# Fitting a nanobody to the response regulator PilH

A surface that mixes charged side chains, hydrophobic groups and exposed loop backbone poses a chemical problem: a binder must cover the nonpolar parts while replacing the hydrogen bonds that buried polar groups once made with water. Here that surface belongs to PilH, a twitching motility two-component response regulator from Cyclobacteriaceae, and the binder is a nanobody. All structures and binding effects described are computed predictions, not measurements.

Target sequence: MNPKIVLVEDEEILRENLKEILEINNFEVSDFSNGNQVLEYLKSNKTSLIISDLMMPEMDGHRLLQQIRSNEWTKDIPFILLSAKIEQDDRDKSFALGADQYLIKPIKTVDLIKSIKSILKD

Starting nanobody: EVQLVESGGGLVQPGGSLRLSCAASGFTLSDYYMSWVRQAPGKGLEWIGRIDYRGRTIYNPSLQSLVTISRDNSKNTLYLQMNSLRAEDTATYYCARAGDKGSTLLYWGQGTTVTVSS

Computed backbone of the complex, before any changes:
Amino acid sequence: MNPKIVLVEDEEILRENLKEILEINNFEVSDFSNGNQVLEYLKSNKTSLIISDLMMPEMDGHRLLQQIRSNEWTKDIPFILLSAKIEQDDRDKSFALGADQYLIKPIKTVDLIKSIKSILKD
Amino acid sequence: EVQLVESGGGLVQPGGSLRLSCAASGFTLSDYYMSWVRQAPGKGLEWIGRIDYRGRTIYNPSLQSLVTISRDNSKNTLYLQMNSLRAEDTATYYCARAGDKGSTLLYWGQGTTVTVSS
């Protein structure tokens, strides 16, 4: 059974590239362009890991993370944030809100897969 | 009302150890992600680490060997153990609670000041 990953990224080309990388590495992927779609999906679908962009229209990655951590059914799902921002404040806030990992764009395939495998071993 | 009160700060010599406390009231500490954060004079905030609902911890890699976060649920108190302190560890130390549902704002304590000086 391949682990199911939810991928949230508003930039279509990056989203498609990340999905392909994950599928080649034997992950089952459901991808979305915004955080509201994820919350609806999670009401009826089990998920092993969420990967979300930090900067998204309507619901950014910090708001999505807080929604996930505040819900009894989803609060333990591992959460990786992707960001173009290198500033320490955004990274620190991400971990304080409950992120399991924070990766800086452009995303190196090796780093992404290593992070996922490390998180899922727990 | 939600309150976080840090204590245990003070003057310590380089190489020394110190344990900070954060007494929480108005909420159950183990229901929230809790963090320790510090701010050196004239610098930005630096996240130290966090503890989750199950007591699992994640630390800032640069500080991981120097600090340990723990909690005592019967006292509703969060702790930060610091070892091998250096002058650069001089800062005000805060505990912080993750926000309620729908909020990305953190609740902060008043802070406790640690000065590392020979």

Residues are numbered sequentially along each chain, without an antibody numbering scheme. Each candidate is made from, and compared with, the best design so far, called the parent.

## 1. L105E

The binder's Leu105 lies in CDR3. Its contacts are unknown because the starting design cannot be placed reliably on PilH. For the binder carrying L105E, the predicted association is favored over the parent's, and the mutation is kept.

Glu105 makes no lasting target contact, so direct interactions do not explain the gain.

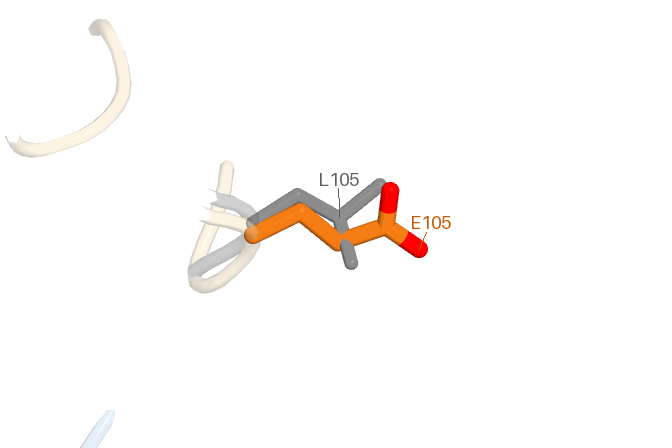
L105E is shown with the old side chain gray and the new one orange; target residues, otherwise blue, are too distant to appear. Throughout, dashed lines are the polar contacts of just the one model drawn; the text goes by what most predictions agree on, which may be fewer bonds.

## 2. R50N and K101L

Arg50 in CDR2 hydrogen-bonds to the backbone of target Phe95, Gly98 and Ala99, rests against Gly98 and forms a salt bridge with Asp100. Lys101 in CDR3 leans on target Ser70. For R50N with K101L, the model expects binding to fall sharply.

No dependable complex emerges, and the parent stays. Two positive charges disappear together, so this candidate cannot separate their effects.

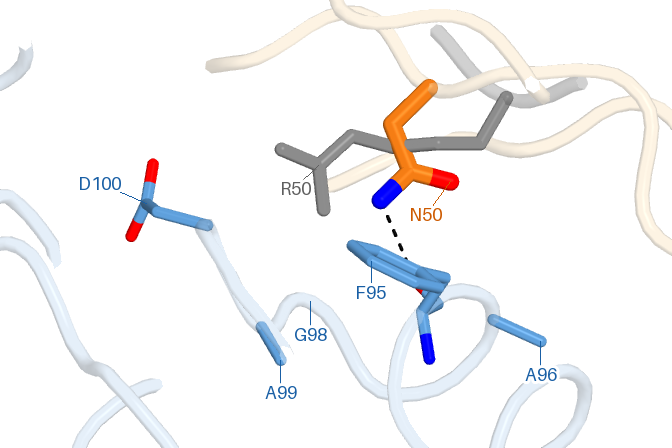
R50N is shown with target Phe95, Ala96, Gly98, Ala99 and Asp100.

## 3. R50K

Lysine retains the charge with which binder Arg50 pairs with target Asp100, but replaces the guanidinium group that bonds to the target backbone. All told, the R50K variant is predicted to bind far more weakly.

Its placement is uncertain. Charge alone seems insufficient, probably because one amine cannot span several acceptors as arginine's broad, flat group can.

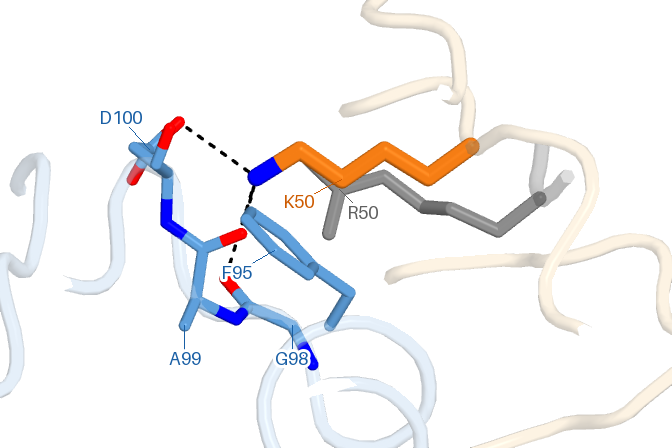
R50K appears beside target Phe95, Gly98, Ala99 and Asp100.

## 4. R50N

A short, neutral amide replaces binder Arg50, which reaches the target backbone and Asp100. As far as predicted binding goes, R50N is highly detrimental.

The model finds no convincing arrangement. This mutation suffices for a large loss without K101L, plausibly because asparagine lacks arginine's reach and array of donors.

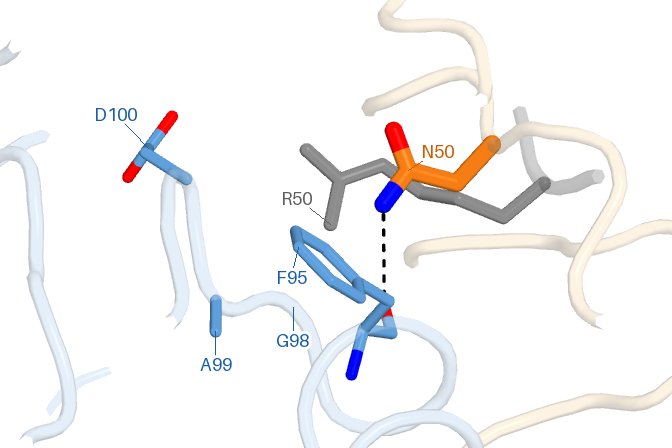
R50N is drawn with target Phe95, Gly98, Ala99 and Asp100.

## 5. T104D and E105L

Thr104 in CDR3 sits against target His62, Arg63 and Leu97 and makes a backbone hydrogen bond to Lys93. Binder Glu105, which has no stable partner, reverts to leucine. Following T104D and E105L, this binder is expected to bind much less tightly.

New contacts cannot be assigned. Undoing the earlier gain may contribute, as may putting a charge in threonine's place.

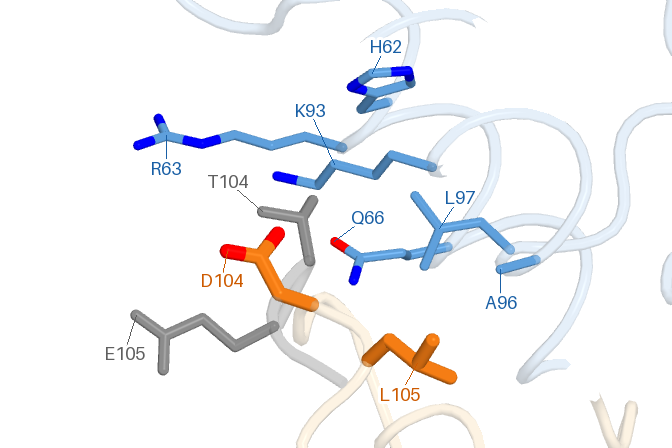
T104D and E105L are shown with target His62, Arg63, Gln66, Lys93, Ala96 and Leu97.

## 6. L29I

Leu29 in CDR1 has no persistent contact with PilH. The L29I variant is predicted to bind about as well as the parent, which is retained.

Ile29 also stays out of contact. Exchanging similar hydrophobic side chains here probably leaves the binding surface much as it was.

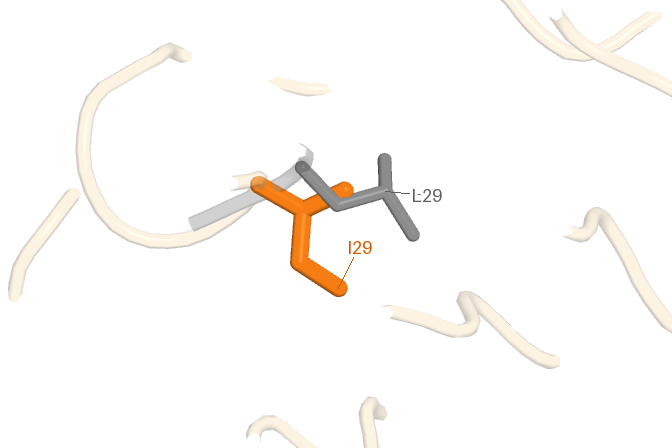
L29I is shown with no target residue near enough to draw.

## 7. S35G and K101N

Ser35 in CDR1 grazes target Ala96, while binder Lys101 touches target Ser70. For the binder carrying S35G and K101N, the modelled association is strongly disfavored relative to the parent.

The complex is too uncertain to read. Glycine might loosen the binder, or asparagine might lose lysine's packing, but neither effect is isolated.

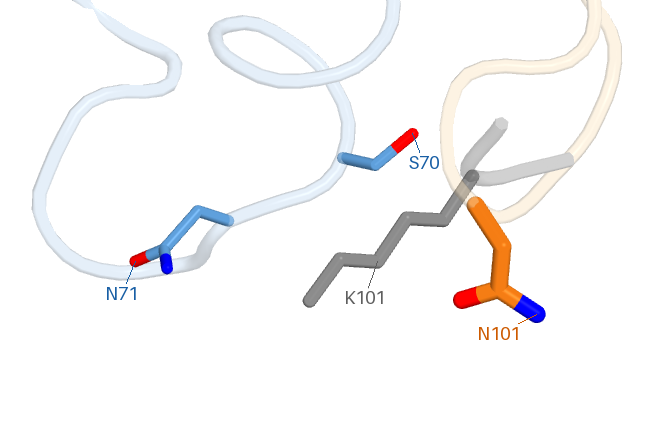
K101N appears with target Ser70 and Asn71.

## 8. T104N

Binder Thr104, nestled against target His62, Arg63 and Leu97, trades its branched side chain for an amide. For T104N, the model expects binding to fall.

No reliable binding geometry results. In this parent, threonine's methyl group or its influence on loop shape may help seat CDR3.

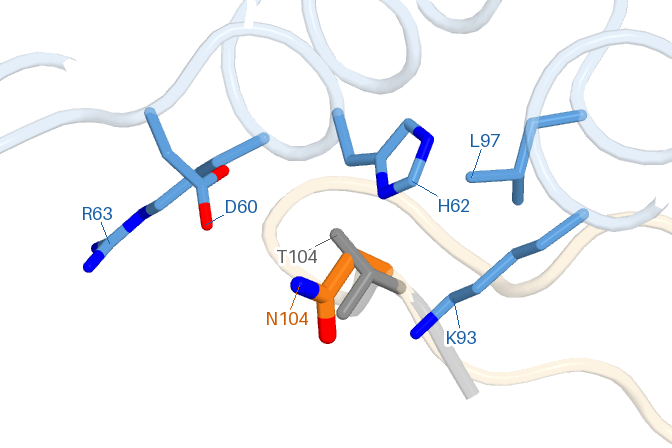
T104N is drawn among target Asp60, His62, Arg63, Lys93 and Leu97.

## 9. Y33H and K101Y

Tyr33 in CDR1 hydrogen-bonds to target Arg69 and lies against Arg69 and Gly98. Binder Lys101 contacts target Ser70. All told, the variant with Y33H and K101Y binds far more weakly in the prediction.

Its contacts are unresolved. Histidine is shorter than tyrosine and may not reach Arg69, although either mutation could be responsible.

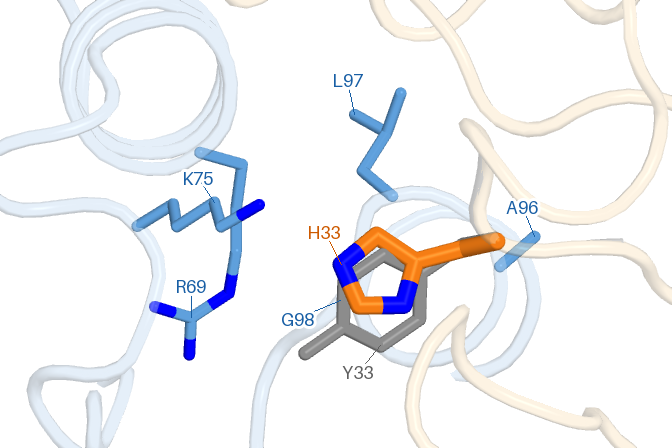
Y33H, with the variant laid onto the parent's pose, is shown near target Arg69, Lys75 and Gly98.

## 10. K101Y

An aromatic ring replaces the flexible, charged binder Lys101 beside target Ser70. As far as computed binding goes, K101Y is detrimental.

The binder cannot be positioned with confidence, perhaps because of the added bulk or lost charge. The decline is smaller than in candidate 9, suggesting that Y33H adds its own cost there.

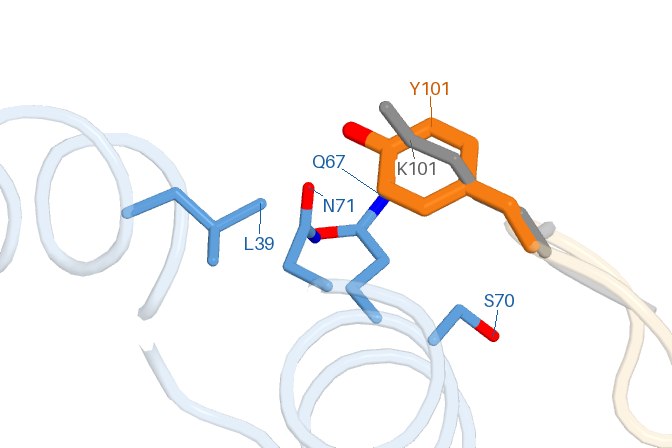
K101Y is shown with target Leu39, Gln67, Ser70 and Asn71.

## 11. T104D

Binder Thr104, which touches target His62, Arg63 and Leu97, becomes aspartate while binder Glu105 stays. Following T104D, this binder is predicted to bind less tightly.

Asp104 keeps the backbone hydrogen bond to target Lys93 and adds packing and a salt bridge there. However, it loses threonine's packing partners and approaches the like charge of target Asp60, costs that apparently outweigh the new ion pair. The steeper drop in candidate 5 suggests that E105L also hurts.

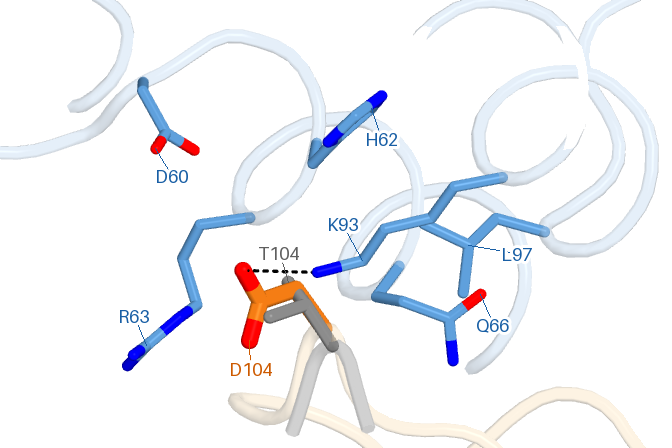
T104D appears among target Asp60, His62, Arg63, Gln66, Lys93 and Leu97.

## 12. G102Y and T104N

Gly102 in CDR3 brushes target Gln66 and Gln67, and binder Thr104 meets target His62, Arg63, Leu97 and Lys93. The variant with G102Y and T104N is predicted to bind better and becomes the parent.

Tyr102 has no lasting target contact. Asn104 fits against target His62, Arg63 and Gln66 and retains the backbone bond to Lys93. Elsewhere, binder Ala98 now touches target Leu97, binder Lys101 gains a backbone hydrogen bond to target Gln67, and binder Glu105 forms a salt bridge with target Lys93.

Since T104N alone is unfavorable, Tyr102 makes the difference in that background, possibly by restricting the loop's shape. Whether G102Y would help alone is untested.

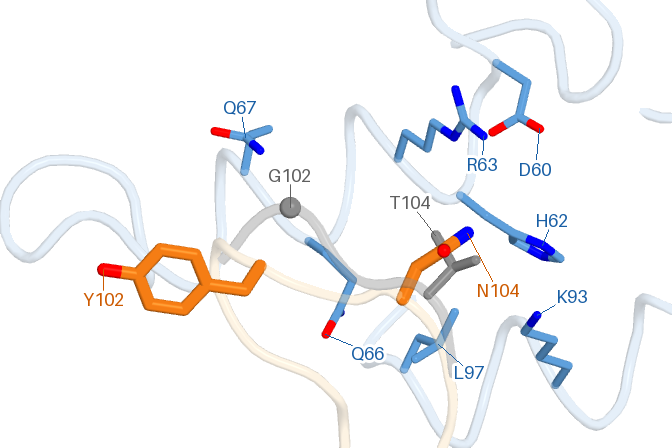
G102Y and T104N are shown with target residues including His62, Arg63, Gln66, Gln67 and Lys93.

## 13. S35Y

The binder's small Ser35 makes only glancing contact with target Ala96. For the binder carrying S35Y, the predicted association is heavily disfavored relative to the new parent.

No trustworthy complex forms in the model. A light contact need not mean spare room, and tyrosine probably crowds this position.

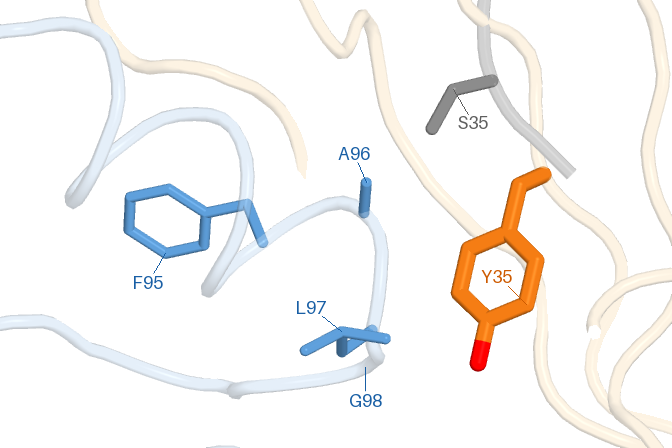
S35Y is drawn beside target Phe95, Ala96, Leu97 and Gly98.

## 14. Y53D

Tyr53 in CDR2 hydrogen-bonds to the backbone of target Arg69 and lies along Arg69 and Lys75. For Y53D, the model expects binding to fall steeply.

The binding mode becomes uncertain. Although aspartate complements those basic residues in charge, it likely lacks the reach and packing surface of the ring.

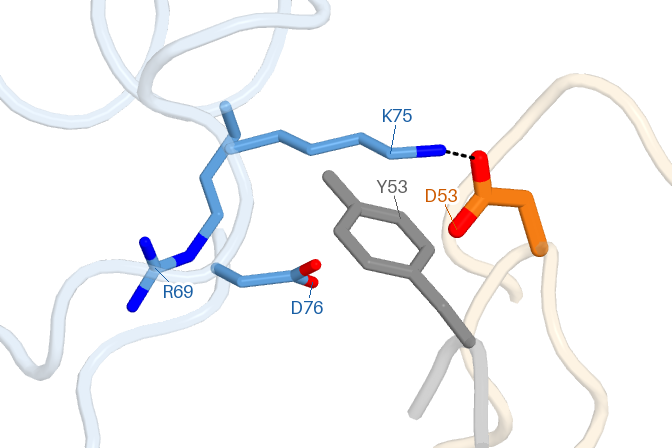
Y53D appears with target Arg69, Lys75 and Asp76.

## 15. R50V

In this parent, binder Arg50 bonds to the backbone of target Phe95 and Ala99, touches Gly98 and pairs with Asp100. All told, the R50V variant is computed to bind far more weakly.

It has no well-defined position on PilH. Valine's side chain cannot donate hydrogen bonds, which presumably leaves the target backbone without a partner.

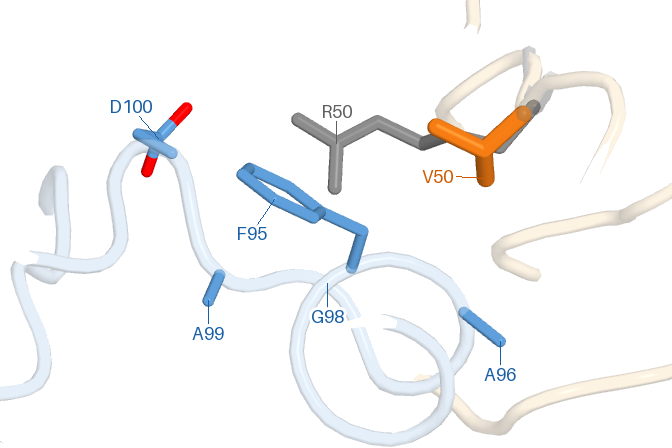
R50V, overlaid on the parent's pose, is shown with target Phe95, Ala96, Gly98, Ala99 and Asp100.

## 16. R50T

Threonine puts a hydroxyl where binder Arg50 engages target Phe95, Gly98, Ala99 and Asp100. As far as modelled binding goes, R50T is severely detrimental.

Thr50 still hydrogen-bonds to the Phe95 backbone, but the other contacts vanish. A short donor seems able to reproduce only part of arginine's network.

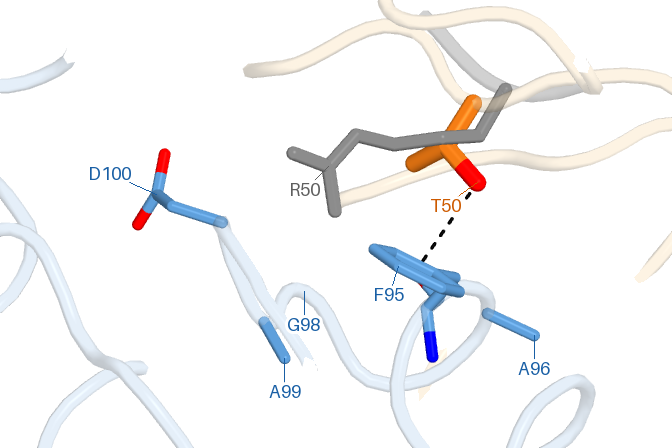
R50T is drawn with target Phe95, Ala96, Gly98, Ala99 and Asp100.

## 17. R54Y

Arg54 in CDR2 forms a salt bridge with target Asp76. Following R54Y, this binder is expected to bind more tightly, and the mutation is carried forward.

Tyr54 both hydrogen-bonds to Asp76 and rests against it, while binder Tyr33 loses its hydrogen bond to target Arg69. Ring packing and a lower cost of shedding water may more than repay the lost interactions.

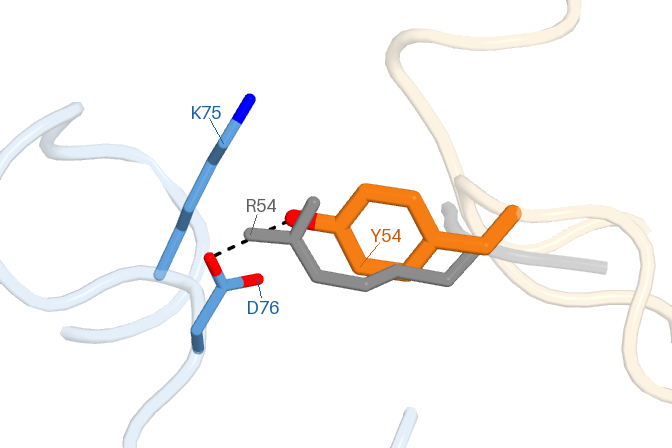
R54Y is shown beside target Lys75 and Asp76.

## 18. R50N and I58L

Binder Arg50 now contacts target Gly98 and the backbone of Phe95 and Ala99, without the Asp100 salt bridge. Ile58 in CDR2 presses against target Phe95. The variant with R50N and I58L is predicted to bind far worse, so the parent stands.

No credible placement is found. Given candidate 4, R50N could account for the loss, leaving the effect of I58L unknown.

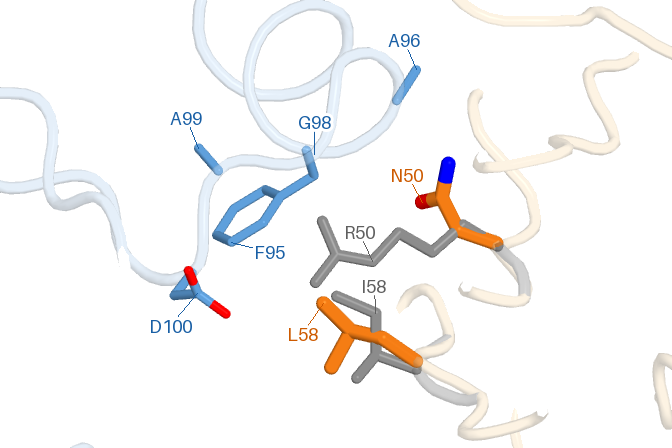
R50N and I58L appear with target Phe95, Ala96, Gly98, Ala99 and Asp100.

## What PilH wants from a binder

The best design is candidate 17, which carries R54Y, G102Y, T104N and L105E. Its predicted binding is far better than the starting design's, and its interface is modelled with moderate confidence.

Final nanobody: EVQLVESGGGLVQPGGSLRLSCAASGFTLSDYYMSWVRQAPGKGLEWIGRIDYYGRTIYNPSLQSLVTISRDNSKNTLYLQMNSLRAEDTATYYCARAGDKYSNELYWGQGTTVTVSS

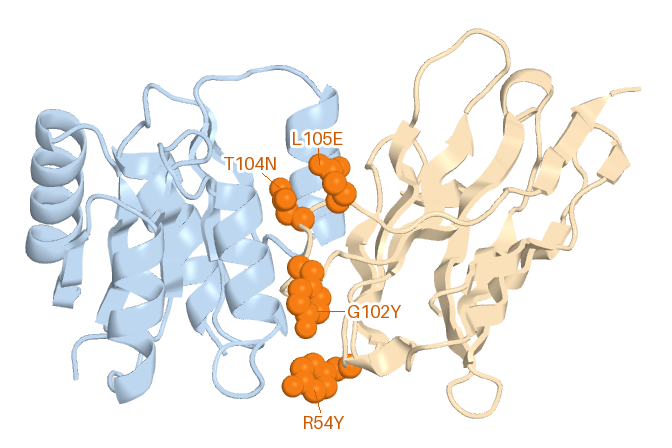
The whole complex shows the target in pale blue and the binder in pale orange, with side chains changed from the start as orange spheres.

The predictions favor arginine at binder position 50, where it bonds to the backbone of target Phe95 and Ala99. Lysine, asparagine, valine and threonine all fall far short. They also favor tyrosines at binder positions 33, 53 and 54, which together offer packing and hydrogen bonds around target Arg69, Lys75 and Asp76.

Nonpolar contacts come from the binder's framework Trp47 and CDR2 Ile58 on target Phe95, and from binder Ala98 and Leu106 on target Leu97, though none of these positions is varied alone.

In CDR3, the model prefers Lys101, with backbone hydrogen bonds to target Arg63, Gln67 and Ser70, and Glu105 opposite target Lys93. The neutral amide of binder Asn104 is favored when accompanied by Tyr102. The predictions argue against a bulky ring at binder position 35 or 101 and against aspartate at 53 or 104, where nearby positive charges on the target appear not to compensate for lost packing.